Substitutions in a minibinder against a glutaredoxin-like protein

The target is a glutaredoxin-like protein, or possibly one domain of it: MSTNRRILTKKTENISNFINNYHSDVINEVEESITNNRVVVVGMAYNPHVSKVNKVLGEQGVQFKYLEYGSYFSMWSQRLSIKMFTGFPTYPQVFVDGTLIGGCDDTIKELNEGTLFNDLKKK

The starting binder has 85 residues: DAVEEFISQFGGRRLEILVELALGMTDEEIRESLRRIFEEVKEEFEKEEGRKFTEEELKEVEEIFKKGVEEFIEEVRKEREFRAQ

Modelled complex:
């Protein structure tokens, strides 16, 4: 593990089981998607940052799978479970080759200044 | 997009708090509360923008809101069932 974020490890067995199973179907879908697709965006409807990152990736010719989990009116517990899984507190959550690279601003910075997208852009 | 920004503003800060209160409310109380919050956020949004929604924008936000209210009520029902287990 390369992070310094503190994560409480001492839990009762029943609470560990609850956490491990909390919307595990959504977590399975996210894991499968980041395994089978080079670029994945996880987001929600009506979020301007999600809309922006999808637009920017499209303009750069990057193919990506978009996973949408509800809106402000729905699926808030599923979105919470995804945050618990990744440790990242906001949407969008963008993955390149199975690695979480961050949200909208992080992705734009990587596109402009990084190398992770170099073989994924058109031309 | 004004519609997307409004929905984000309405949903992102107001709905999270209402979820816990809604568990103890009837469907009609939920609808009334959501309508009141919608009108409050709409007034604030139009003031910040310095203009009112166009007829087209208002139609779109109303459609999203009405559909969203029914989704919210269904999600509250699911949460009550989950907590009763």
């Amino acid at each position: 593990m390369s992070t310094n974020r503190r994560i409480l490890t001492k839990k009762t067995e029943n609470i560990s089981n609850f956490i491990n199973n909390y919307h595990s179907d959504v977590i399975n879908e996210v894991e499968e998607s980041i395994t089978n697709n080079r670029v994945v965006v996880v987001g929600m409807a009506y979020n301007p940052h999600v809309s922006k990152v999808n637009k920017v990736l499209g303009e750069q010719g990057v193919q990506f799978k978009y996973l949408e989990y509800g809106s402000y009116f729905s699926m808030w517990s599923q979105r919470l479970s995804i945050k618990m899984f990744t440790g990242f507190p906001t949407y969008p959550q963008v993955f390149v080759d199975g690695t979480l690279i961050g949200g909208c601003d992080d992705t734009i910075k990587e596109l402009n200044e990084g190398t992770l997208f170099n073989d994924l852009k058109k031309k | 997009d004004a519609v997307e920004e409004f929905i984000s503003q309405f949903g992102g800060r107001r709905l999270e708090i209402l979820v816990e209160l809604a568990l103890g409310m009837t469907d009609e109380e939920i609808r009334e509360s959501l309508r009141r919050i919608f009108e409050e956020v709409k007034e604030e949004f139009e003031k910040e923008e310095g203009r009112k929604f166009t007829e087209e924008e208002l139609k779109e936000v109303e459609e999203i809101f009405k559909k969203g209210v029914e989704e919210f009520i269904e999600e509250v029902r699911k949460e009550r069932e989950f907590r009763a287990q």

The site on the target is rich in aromatic side chains. Its loops supply Y22, H23, Y46, N47 and the stretch from S71 to M75, including Y72 and F73, while its helices supply F18, N21, P48, S51, W76 and S77. The binder faces it with helices 1, 2 and 4. All structures and outcomes here are computed, and none comes from an assay.

Each mutant is made from the best design so far and compared with it. The first is E4Q/F82Y. Binder E4, in helix 1, lies against target Y46, N47 and P48 and hydrogen-bonds to S51, while binder F82, in helix 4, meets target F18. The mutant is a poorer predicted binder. Q4 keeps the hydrogen bond but loses target N47, and Y82 adds target Y22. Losing the negative charge may matter, but the two substitutions cannot be separated.

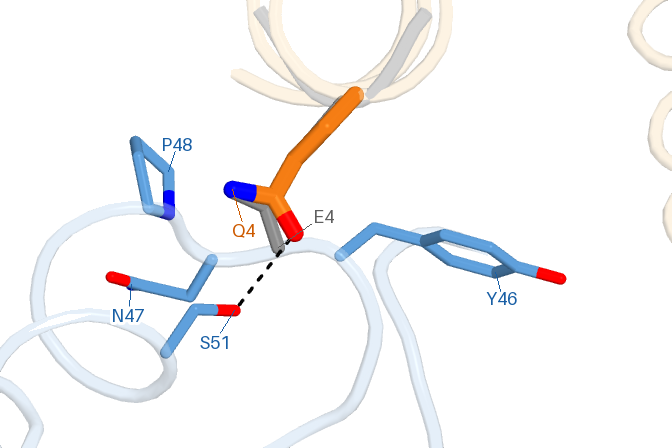
E4Q beside target Y46, N47, P48 and S51, with the old side chain gray, the new one orange and target residues blue. These views use one predicted model apiece and draw its polar contacts as dashes; the text goes by what most predictions agree on, which may be fewer bonds.

In F10V/G68A, binder F10 in helix 1 rests on target F73, which G68 in helix 4 only grazes. The predicted effect is strongly negative, and the binder has no reliable placement. Valine may be too short to cover the ring, or alanine may crowd it.

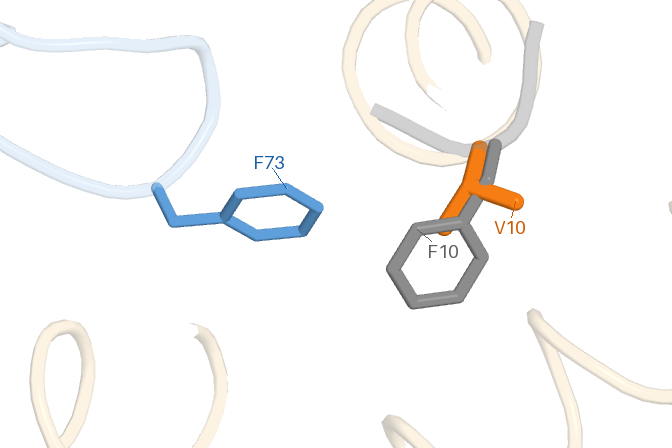
F10V with target F73.

G11V/E71W changes two marginal contacts: binder G11 brushes target Y72, and binder E71, in helix 4, brushes target S71, F73 and S74. This pair is far inferior by the score. No dependable complex emerges, perhaps because the added bulk does not fit against the target loop.

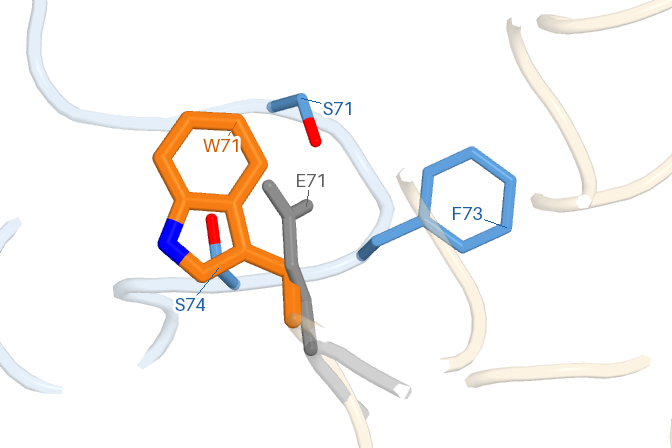
E71W with target S71, F73 and S74.

I7M/L15V alters binder I7, which sits on target Y46, and L15 in helix 2, which spans target Y72 and F73. It is a poorer predicted binder. M7 and binder F72 both gain target F73, but V15 and binder S8 no longer pack against target Y72. Leaving that tyrosine less covered is a plausible cost.

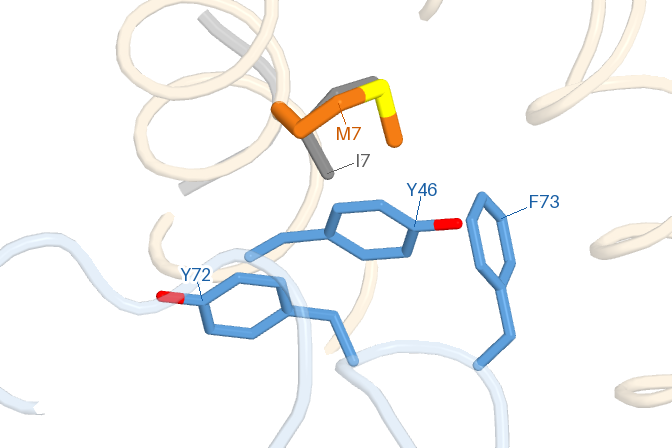
I7M with target Y46, Y72 and F73.

G11D/E75H replaces the glycine near target Y72 and binder E75, which lies on target S74 and W76 from helix 4. The score is essentially unchanged. D11 now meets target Y72, and H75 keeps only W76. Gains elsewhere, such as a hydrogen bond from binder E71 to target S74, may offset losses such as the one from binder S8 to target Y72.

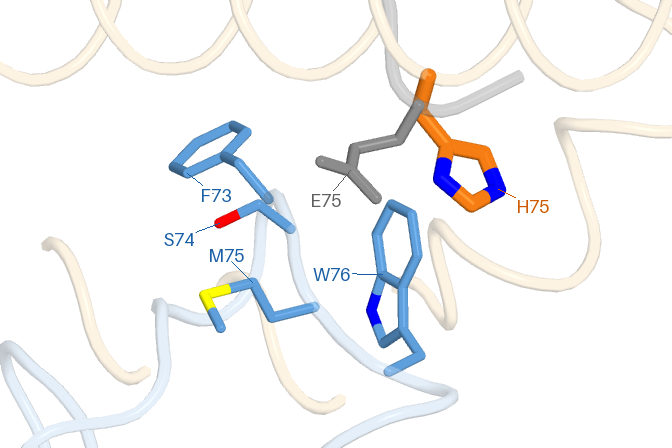
E75H with target F73, S74, M75 and W76.

E32K reverses a charge in binder helix 3, at a position with no lasting target contact. The predicted effect is positive, and this becomes the best design so far. K32 makes no lasting contact either, so the interface does not explain the gain.

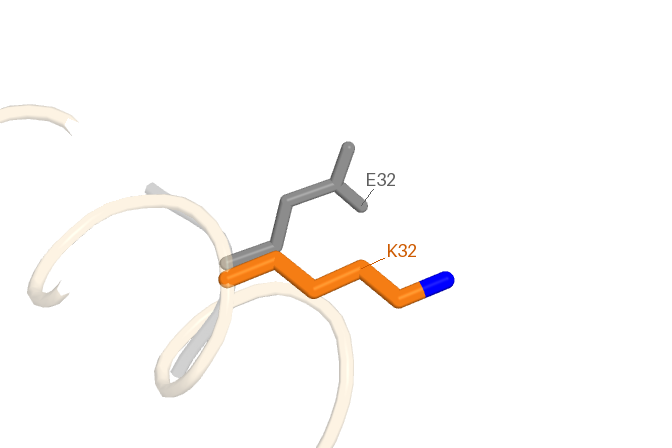
E32K, with no target residue near enough to be drawn.

With K32 carried forward, I7M/F72A changes the isoleucine on target Y46 and binder F72, which leans on target W76 from helix 4. The result is a much poorer predicted binder, with no trustworthy pose. Removing a large ring probably leaves a hydrophobic gap, though M7 may contribute.

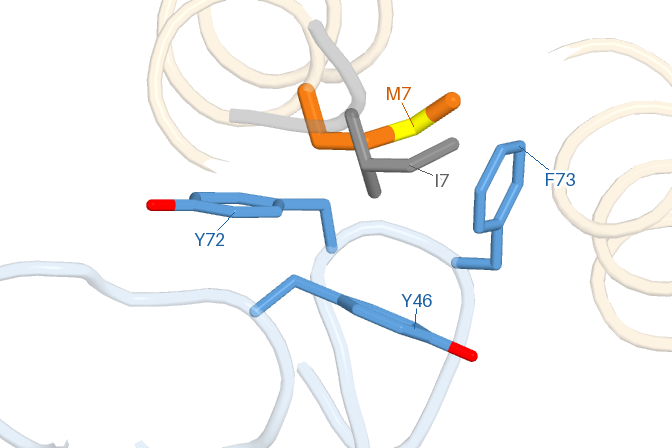
I7M with target Y46, Y72 and F73.

L15A shortens the binder leucine that bridges target Y72 and F73. It is inferior by the score. A15 holds neither ring, and a new hydrogen bond from binder R14 to the backbone of target Y72 does not make up the difference. As the valine hinted, this position seems to need leucine's reach.

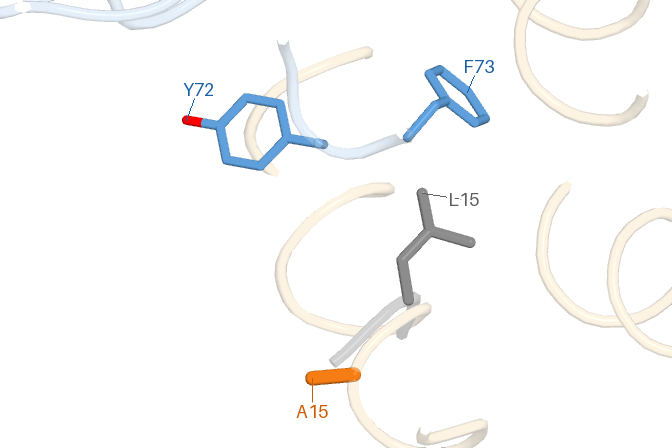
L15A with target Y72 and F73.

L15W/F65Y enlarges that same leucine, along with binder F65, which skims target F73 from helix 4. The predicted effect is large and negative. W15 touches target F73 but not Y72, and Y65 remains marginal. Tryptophan may be the wrong shape for this space, or the new hydroxyl may be poorly accommodated.

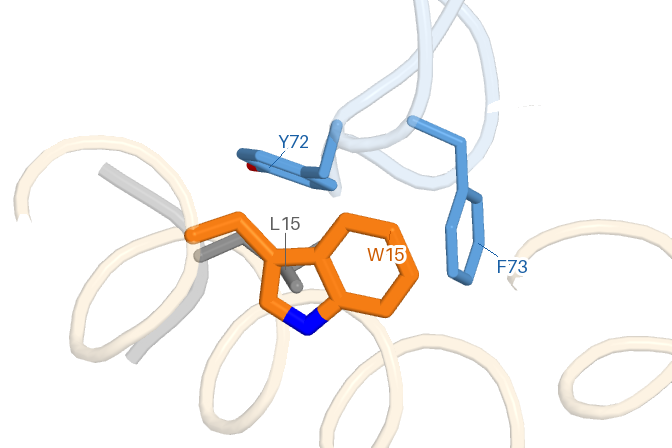
L15W with target Y72 and F73.

G11L/V19Y changes the glycine beside target Y72 and binder V19, which contacts target W76 from helix 2. The mutant scores about level with the best design so far and is not kept. Y19 stays on target W76, while L11 and binder F65 take up target F73 as binder F10 leaves it. This looks like an exchange of similar hydrophobic contacts.

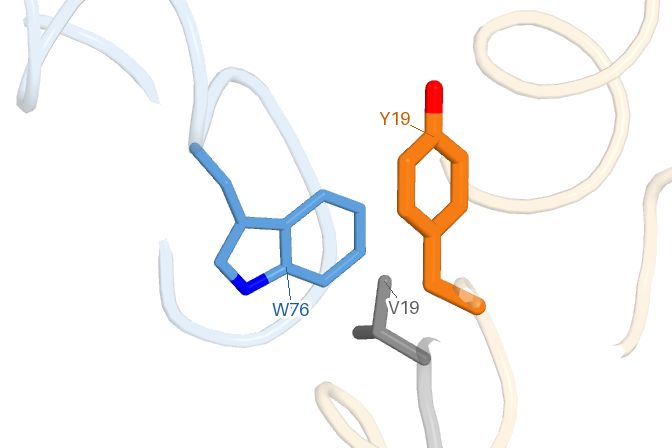
V19Y with target W76.

E4W/G12L replaces the glutamate that touches target Y46 and P48 and bonds to S51, plus binder G12, a loop residue at the edge of target Y72. It is a far poorer predicted binder. Both new side chains make contacts, W4 along target Y46, N47, P48 and S51, and L12 on P48 and Y72. However, the S51 hydrogen bond goes and binder S8 loses target P48 and Y72, suggesting that the bulk displaces helix 1.

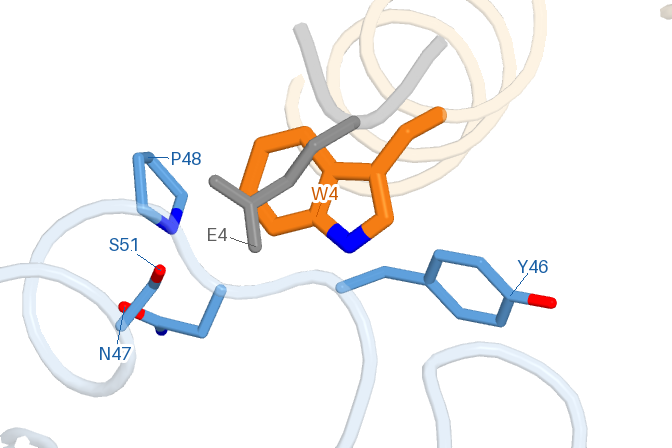
E4W with target Y46, N47, P48 and S51.

I64F puts a ring in binder helix 4 where isoleucine rests on target Y46. By the score it is far inferior. F64 reaches target F73 as well, and binder E79 gains hydrogen bonds to target H23 and S77. But binder E4 loses target Y46 and S51, and binder S8 loses P48, so the ring probably pushes helix 1 out of position.

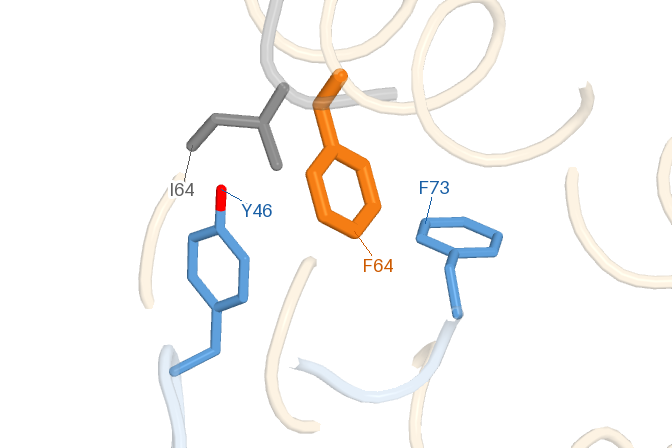
I64F with target Y46 and F73.

In F72W/E75A, both original binder residues touch target W76, and E75 also contacts S74 and hydrogen-bonds to the backbone of M75. The predicted effect is sharply negative, leaving the binding mode uncertain. An oversized ring at 72 or the loss of a polar group at 75 could be responsible.

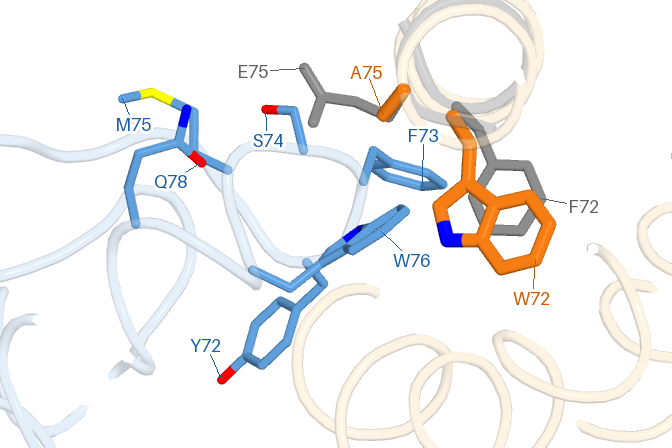
F72W/E75A with target Y72, F73, S74, M75, W76 and Q78.

E4V/I64S changes two binder residues that lie on target Y46, with E4 also holding P48 and S51. This is a much poorer predicted binder. V4 has no stable contact and S64 scarcely reaches the tyrosine, so that end of the interface likely loses both hydrophobic cover and a polar anchor.

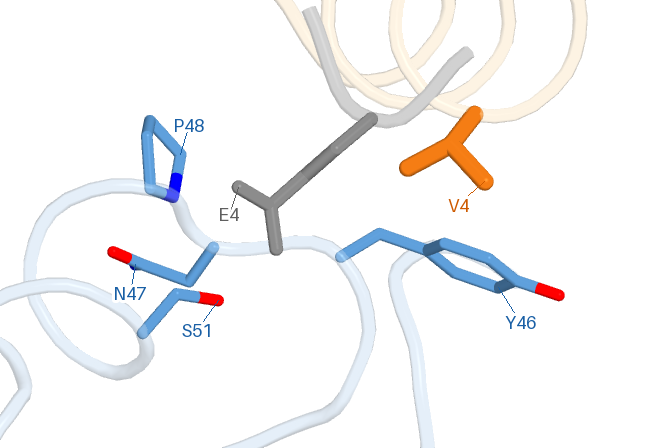
E4V with target Y46, N47, P48 and S51.

F10I/E75S replaces the binder ring on target F73 and the glutamate along target S74, M75 and W76. The mutant is superior by the score, and both substitutions are kept. I10 stays on target F73, joined by binder F65, and S75 touches only target W76. The hydrogen bonds to target M75 and, from binder S8, to target Y72 disappear, so neither seems essential. Smaller side chains may let the helices settle better, though neither substitution can be credited alone.

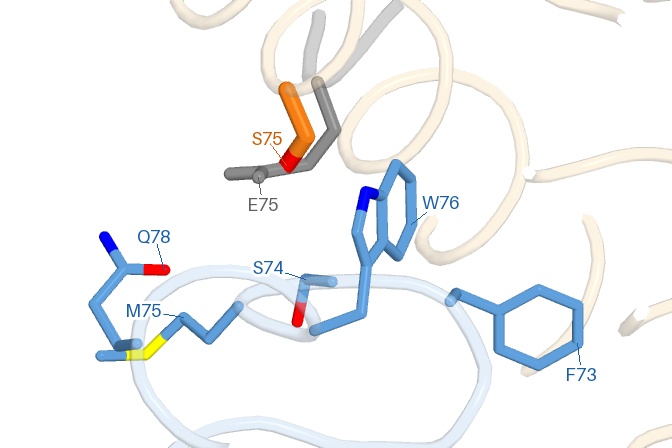
E75S with target F73, S74, M75, W76 and Q78.

E71R changes the binder glutamate that lightly touches target S71, F73 and S74. The predicted effect is strongly negative. R71 still only brushes target F73 and S74, so the contacts offer little explanation. Together with the earlier tryptophan mutant, it suggests little room for a larger residue here.

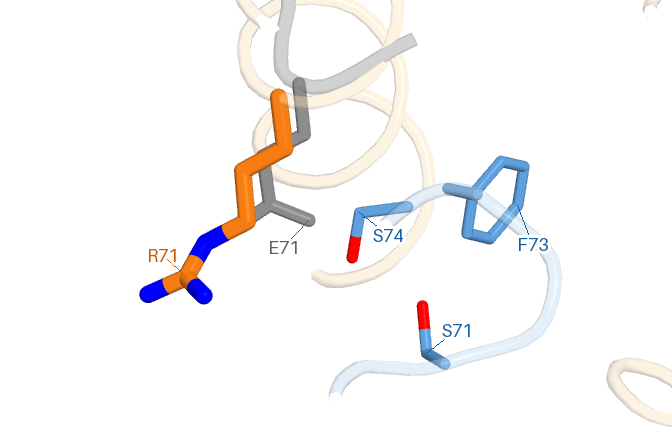
E71R with target S71, F73 and S74.

V19I/F82Y alters the binder valine on target W76 and the phenylalanine that now lies on target F18 and Y22. It is a better predicted binder and becomes the best design so far. I19 keeps target W76, and Y82 extends to target H23. An extra methyl may fill space by the tryptophan, and a hydroxyl may suit the polar histidine. F82Y also appeared in a poorer mutant, so its own contribution is uncertain.

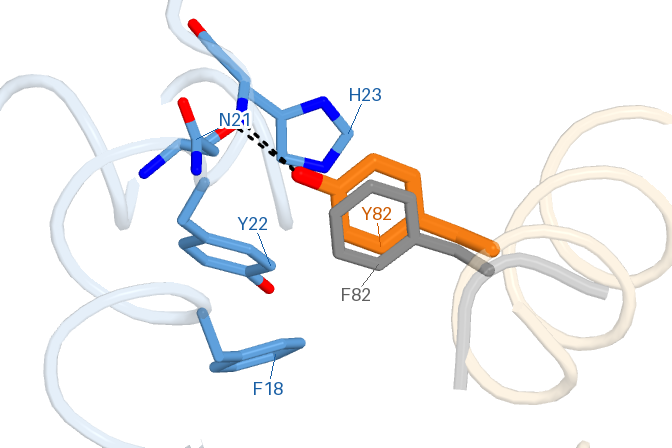
F82Y with target F18, N21, Y22 and H23.

E4N/S8A shortens the glutamate on target Y46, P48 and S51 and removes the hydroxyl of binder S8, which lies between target P48 and Y72. The pair is inferior by the score. N4 only grazes target Y46 and A8 keeps only Y72, so helix 1 probably loses its hold around P48 and S51.

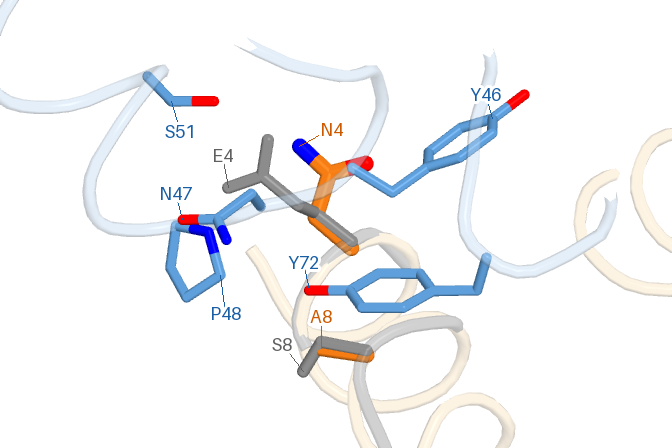
E4N/S8A with target Y46, N47, P48, S51 and Y72.

The best design overall carries F10I/V19I/E32K/E75S/F82Y. It is a far better predicted binder than the start, with a confidently modelled interface: DAVEEFISQIGGRRLEILIELALGMTDEEIRKSLRRIFEEVKEEFEKEEGRKFTEEELKEVEEIFKKGVEEFIESVRKEREYRAQ

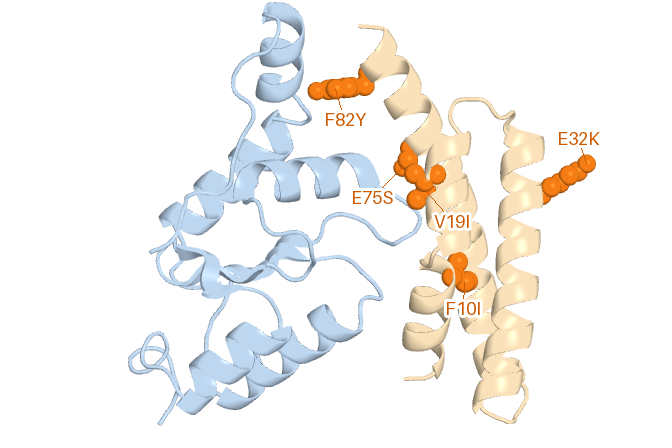
The final complex, with the target pale blue, the binder pale orange and side chains that differ from the start as orange spheres.

For this target, the predictions favor well-fitted hydrophobic side chains over its aromatic rings. Binder I7 and I64 cover target Y46, S8 and L15 meet target Y72, and I10, F65 and F72 surround target F73, with F72 also forming a backbone hydrogen bond to it. Binder I19, F72, S75 and V76 gather around target W76, while Y82 offers a ring to target F18, Y22 and H23. Hydrogen bonds from binder E4 to target S51 and binder E79 to target S77 add polar anchors, and lysine is favored at binder position 32 for reasons the contacts do not reveal.

The clearest things to avoid, each tested alone, are alanine at binder position 15, phenylalanine at 64 and arginine at 71. Every mutant that replaces binder E4 or F72 also scores lower, though always with a second substitution present. Added bulk can create contacts while disturbing existing ones, so the predictions favor modest changes that preserve the fit.